The binder covers a largely helical patch on a dehydratase from Chloroflexota. Methionine, valine, leucine and alanine side chains form a nonpolar floor, bordered by acidic residues and by loops that offer hydrogen-bonding groups.

Target sequence, possibly a single domain of the enzyme: MTGKFFDELEVGMKFKHGGRTVTEMDNVLFSALTMNTQPLHVNEDFASKTEFGQRLVNGVFTFGLVVGLTVSDLTEGTIVANLGYDKIVHPNPVFHGDTIYAESEIIEKRESKSRPNAGLVRIKCWGKKPDGTIVVEFERTVMFLKSSKVGRLES

Starting design, a 68-residue helical minibinder: SDQKPRNLENVIKSLEGIRRRSNPREQRLLQEAIDLLREIIREIRRGDDAARARTMGRLVDVVIELYR

Helix 1 of the binder runs from the target's Thr37, Val42 and Asn43, across Val28 and Leu29, to Glu24 and Met25. Helix 3 lies against the target's Leu33, Leu29, Met25 and Asp26. All structures and binding outcomes here are computed, and none is measured in the laboratory. Each mutant carries one mutation and is compared with the incumbent, the best design up to that point.

## Lys4 to Gln

Binder Lys4, at the start of helix 1, grazes the target's Met35 and is changed to Gln. The mutant is predicted to bind more strongly, and it becomes the incumbent. Gln4 lightly touches both Met35 and Thr37, while binder Tyr67 gains a hydrogen bond to the backbone of target Asp26. A neutral amide may suit this uncharged stretch of loop better than a positive charge, although the local contacts are too faint to establish that.

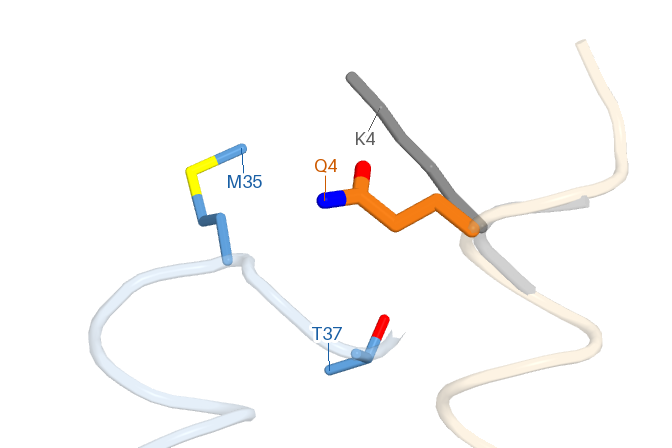
Lys4 to Gln beside target Met35 and Thr37, with the old side chain in gray, the new one in orange and target residues in blue. These views use one predicted model apiece and draw its polar contacts as dashes; the discussion ignores those that don't recur across predictions.

## Met56 to Leu

Binder Met56 in helix 3, which brushes the target's Ala32 and Leu33, becomes Leu. Computed against the incumbent, the mutation is negative for binding and is dropped. Leu56 has no persistent contact with the target. Both side chains are nonpolar, so the likely difference is that the longer, more flexible methionine can reach the surface.

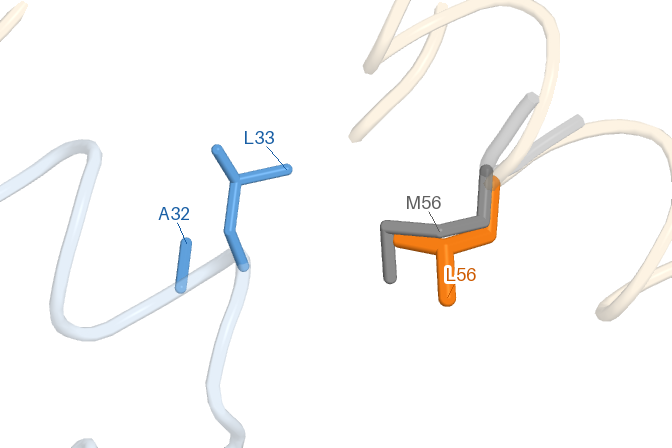
Met56 to Leu, shown with target Ala32 and Leu33.

## Gln4 to Val

Binder Gln4, in light contact with the target's Met35 and Thr37, is replaced by Val. Predicted affinity for the target decreases, and Gln4 stays. Val4 loses touch with the loop. Removing the original lysine's charge is thus apparently not enough: glutamine also supplies length and good helix propensity, both of which valine lacks.

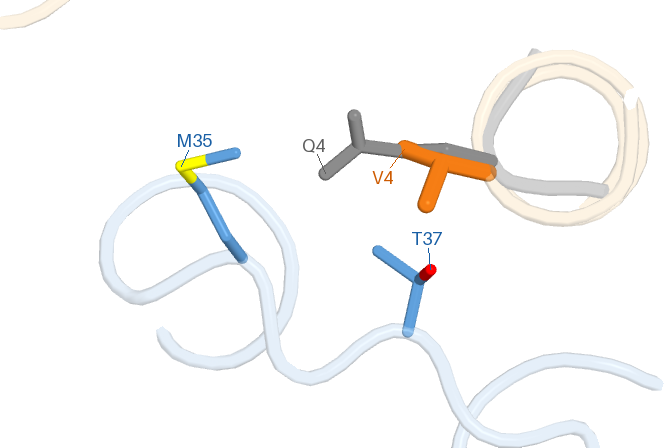
Gln4 to Val, shown with target Met35 and Thr37.

## Leu37 to Pro

Binder Leu37 lies in helix 2, makes only glancing contact with the target's Ala32, and is mutated to Pro. The modelled outcome for engagement of the target is a large loss, and the mutant is discarded. It cannot be placed on the target with confidence. Proline lacks the backbone NH that a helix needs, so it probably distorts helix 2 and unsettles the helices that form the interface.

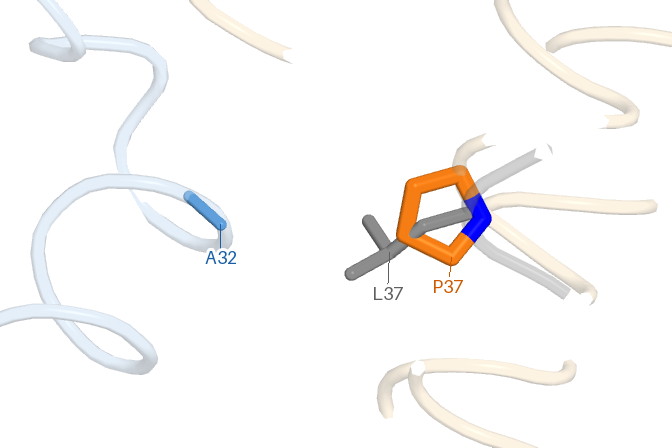
Leu37 to Pro, shown with target Ala32.

## Leu30 to Trp

Binder Leu30, also in helix 2, just reaches the target's Met25 and is changed to Trp. The predicted complex seems much more loosely bound, so Leu30 is kept. No reliable binding arrangement emerges, leaving no new contacts to interpret. Leucine may fill a closely fitted space between the binder's helices, one that an indole ring does not match.

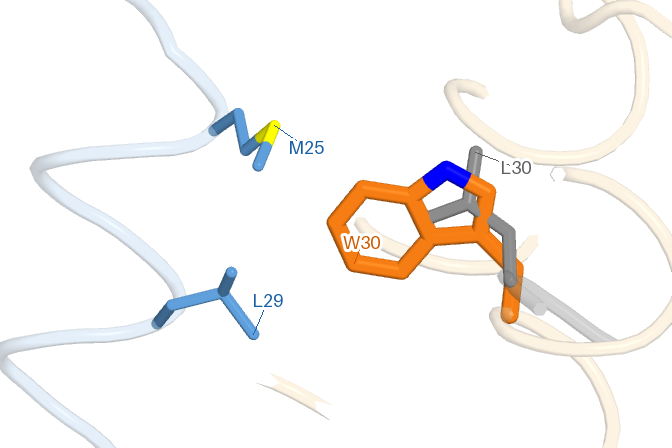
Leu30 to Trp, shown with target Met25 and Leu29.

## Ser14 to Gly

Binder Ser14 in helix 1 hydrogen bonds to the target's Glu24 and Arg55 and rests against Val28. Its mutation to Gly is likely a setback for predicted binding and is not retained. Gly14 only skims Glu24 and Arg55, and binder Val11 shifts its packing from target Ala32 to Thr37. The serine hydroxyl can both donate and accept hydrogen bonds, which suits a site between an acid and a base. Its removal plausibly explains the loss, and glycine may also loosen the helix.

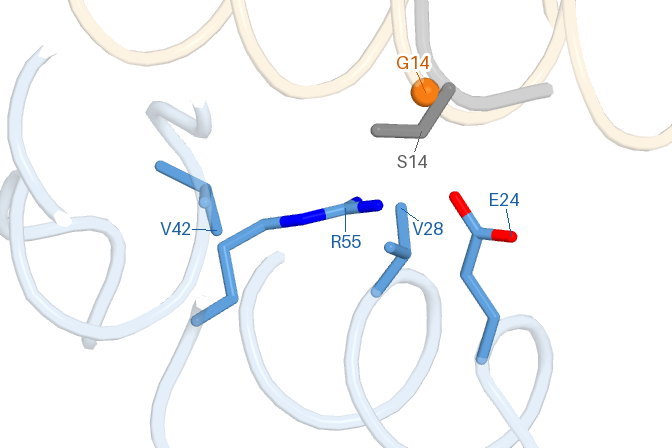
Ser14 to Gly, shown with target Glu24, Val28, Val42 and Arg55.

## Asn10 to His

Binder Asn10 in helix 1 sits against the target's Val42 and Asn43 and is replaced by His. This mutant is predicted to bind more strongly and takes over as the incumbent, carrying Gln4 with it. His10 keeps that packing and adds a hydrogen bond to Asn43, while binder Val11 comes away from target Ala32. The imidazole offers a flat face for the valine and a polar nitrogen for the asparagine, a combination that seems to outweigh the lost contact.

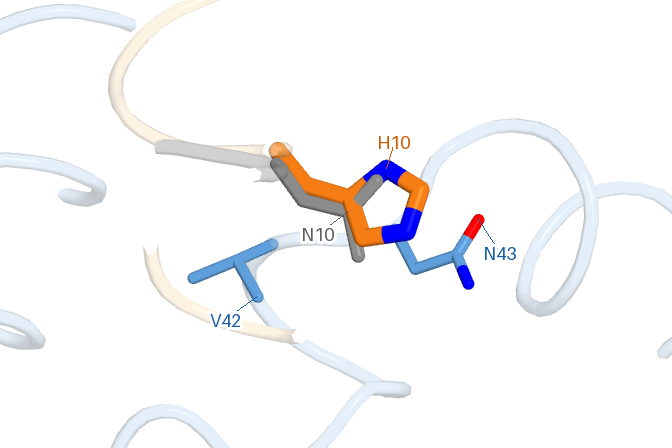
Asn10 to His, shown with target Val42 and Asn43.

## Leu30 to Tyr

Binder Leu30, with its marginal contact to the target's Met25, is now changed to Tyr. Relative to the incumbent, the computed result is strongly negative for binding, and the mutation is rejected. Tyr30 does press against Met25, but binder Leu15 loses its packing with target Val28. The ring may gain its own contact by displacing helix 1, which would fit the idea that this site is shaped for leucine.

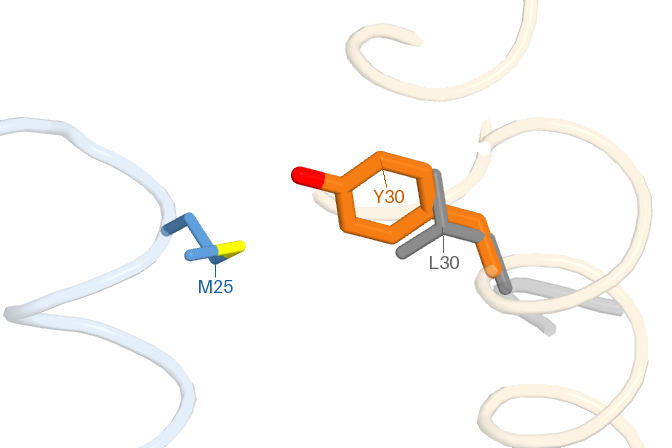
Leu30 to Tyr, shown with target Met25.

## Leu59 to Ile

Binder Leu59 in helix 3 nestles against the target's Leu33 and becomes Ile. Expected affinity falls, and the incumbent stands. Ile59 makes no lasting target contact, and binder Leu8 separates from target Ala32. Because the two residues are isomers, shape is the likely cause: isoleucine branches next to the backbone and presents less bulk at its tip, where leucine meets the target.

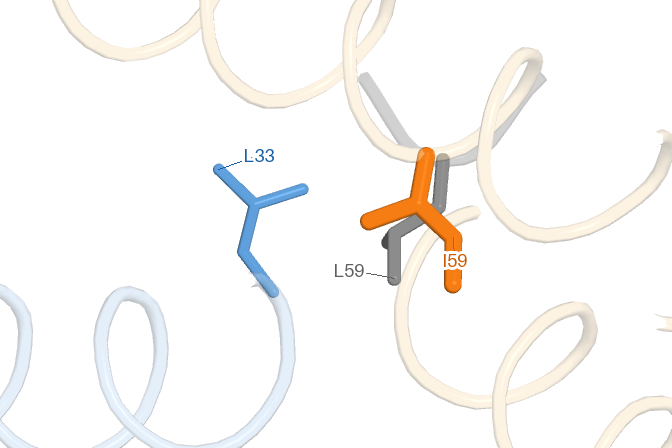
Leu59 to Ile, shown with target Leu33.

## Glu26 to Gln

Binder Glu26 in helix 2 has no regular contact with the target and is mutated to Gln. The prediction shows essentially no change in engagement of the target, so the incumbent keeps Glu26. Gln26 likewise stays clear of the interface, suggesting that the charge here matters little.

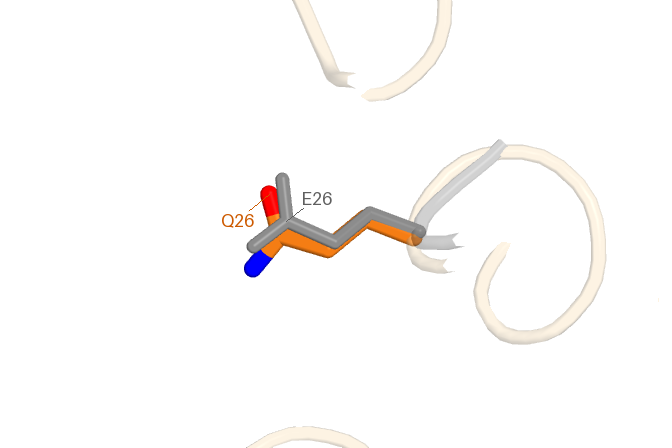
Glu26 to Gln, with no target residue near enough to draw.

## Leu59 to Arg

Binder Leu59, the helix 3 partner of the target's Leu33, is replaced by Arg. The modelled complex appears far more loosely bound, and the mutation is not carried forward. Arg59 hydrogen bonds to the backbone of target Ala32, and binder Met56 moves from target Leu33 to Met35. Packing also disappears between binder Leu8 and target Ala32, and between binder Val63 and target Leu29. A long, charged side chain probably disrupts this nonpolar patch more than its hydrogen bond can repay.

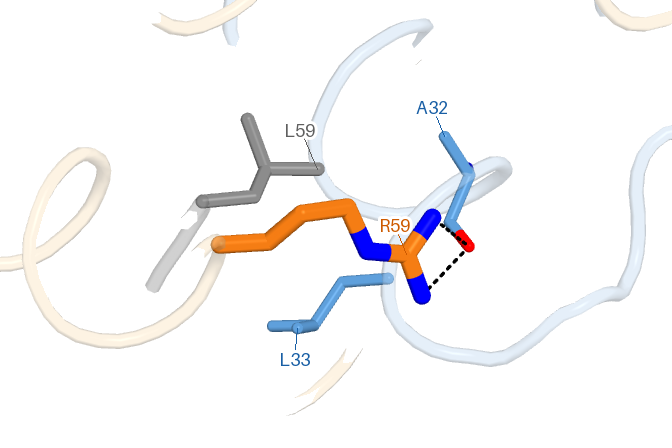
Leu59 to Arg, shown with target Ala32 and Leu33.

## Arg19 to Lys

Binder Arg19 belongs to helix 1 but makes no consistent target contact, and it is changed to Lys. For predicted binding the mutation is likely a wash, and Arg19 remains. Lys19 does not engage the target either, and it preserves the positive charge, so the interface presumably sees little difference.

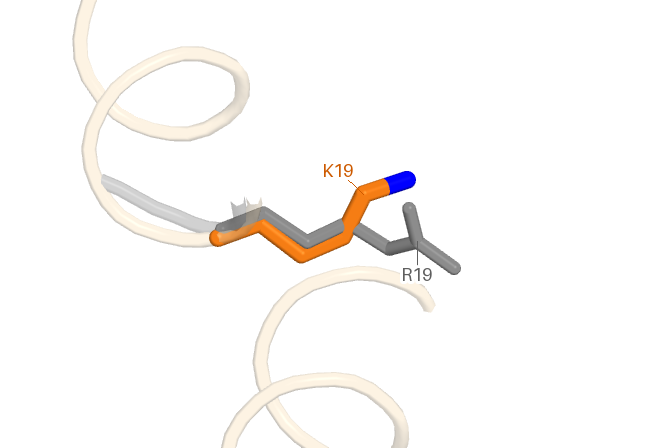
Arg19 to Lys, with no target residue close enough to appear.

## Asn7 to Ala

Binder Asn7 in helix 1 lies against the target's Thr37 and hydrogen bonds to its backbone, and it is shortened to Ala. The mutant is predicted to bind less strongly and is set aside. Ala7 still meets Thr37 but has no side-chain group for the hydrogen bond. Binder Gln4 closes in on Thr37 and binder Val11 regains target Ala32, while binder Leu15 loses target Val28. The asparagine amide appears to hold helix 1 in position on the loop in a way that packing alone does not.

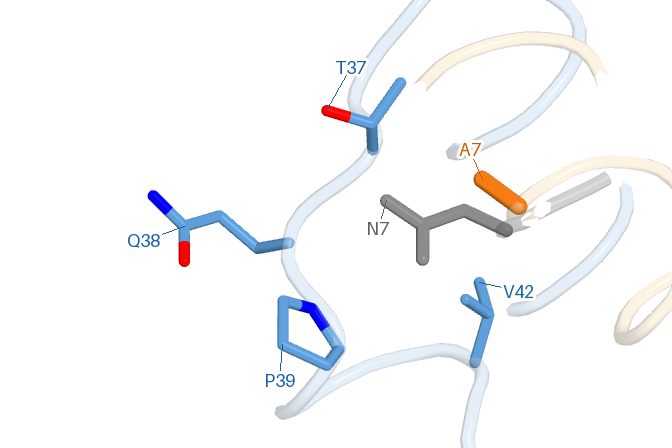
Asn7 to Ala, shown with target Thr37, Gln38, Pro39 and Val42.

## Val60 to Thr

Binder Val60 in helix 3 is in faint contact with the target's Leu33 and becomes Thr. Computed against the incumbent, the mutation is positive for binding, and it joins Gln4 and His10 in the new incumbent. Thr60 touches Leu33 just as faintly, so the contacts do not explain the gain. Threonine keeps valine's shape with a hydroxyl in place of a methyl, which might suit a partly exposed position.

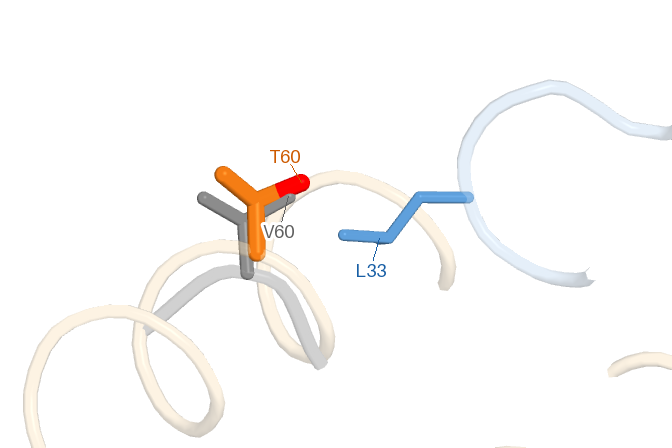
Val60 to Thr, shown with target Leu33.

## Ile12 to Val

Binder Ile12 in helix 1 forms no stable contact with the target and is trimmed to Val. Predicted affinity is roughly maintained, and the incumbent is unchanged. Val12 also stays off the target, and the loss of one carbon seems to leave the binding face undisturbed.

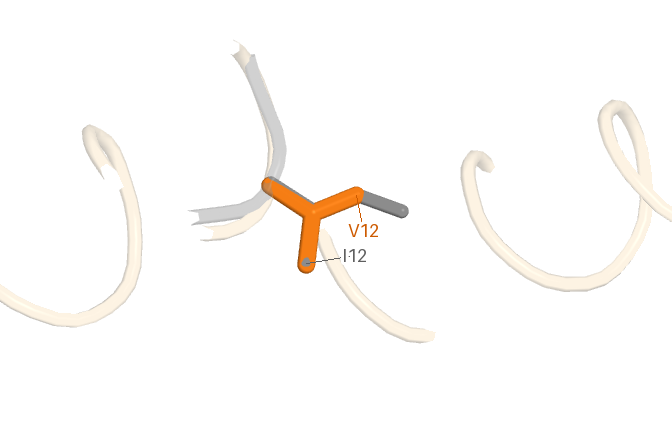
Ile12 to Val, with no target residue within drawing range.

## Leu30 to Ala

Binder Leu30, at the fringe of the target's Met25, is reduced to Ala. The computed outcome for engagement of the target is a large loss, and Leu30 is retained. Ala30 is out of contact with the target, and binder Leu66 replaces Tyr67 against target Met25. Since Trp, Tyr and Ala all fare much worse, excess bulk cannot be the whole explanation. Leucine probably sets the spacing of the binder's helices around Met25, and both larger and smaller side chains upset it.

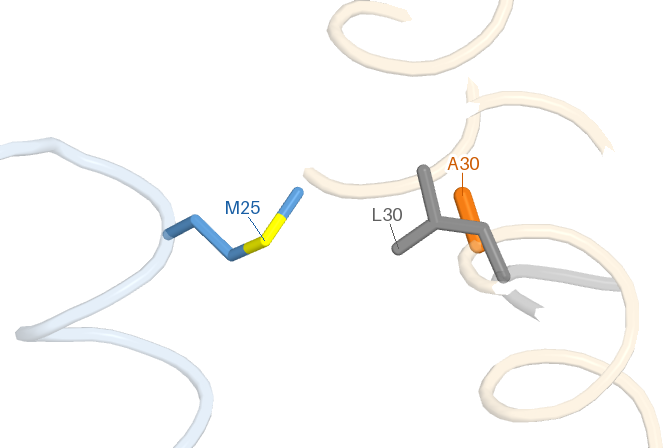
Leu30 to Ala, shown with target Met25.

## The resulting design

The best design overall combines Lys4 to Gln, Asn10 to His and Val60 to Thr. It is predicted to bind far better than the starting design, and its interface is modelled with confidence.

Final sequence: SDQQPRNLEHVIKSLEGIRRRSNPREQRLLQEAIDLLREIIREIRRGDDAARARTMGRLTDVVIELYR

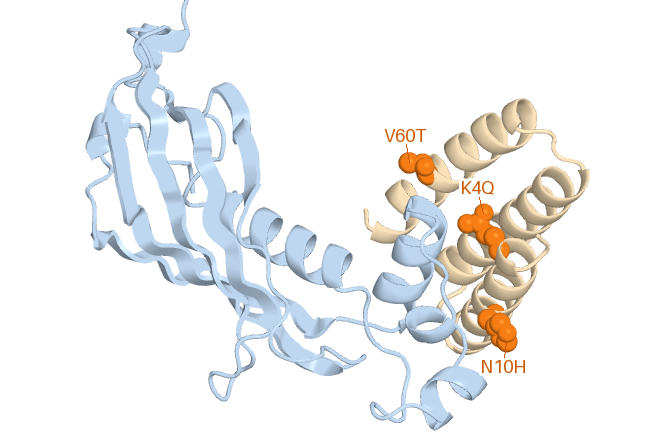
The whole final complex, with the target in pale blue, the binder in pale orange and the side chains that differ from the start as orange spheres.

## What the target wants from a binder

The predictions favor closely fitted nonpolar side chains over the target's Met25, Val28, Leu29, Ala32 and Leu33. Binder Leu8, Val11, Leu15 and Ile18 supply them from helix 1, and Met56, Leu59, Val63 and Tyr67 from helix 3. Of these, only positions 56 and 59 are varied, and they favor methionine's reach and leucine's shape, respectively.

Around that floor, the predictions favor polar groups with specific partners: binder Asn7 for the backbone of target Thr37, His10 for Asn43, and Ser14 for Glu24 and Arg55. Binder Arg21 also forms a salt bridge with target Glu24, and Tyr67 a hydrogen bond with Asp26, though neither is tested by mutation. At the rim, Gln is preferred at binder position 4 and Thr at 60, while conservative changes at 12, 19 and 26 make little difference.

The predictions disfavor removing the hydrogen-bonding groups at binder positions 7 and 14, bringing a charge against target Leu33, and placing proline within helix 2. They also favor leaving binder Leu30 intact, since it appears to support the interface even though it scarcely reaches the target.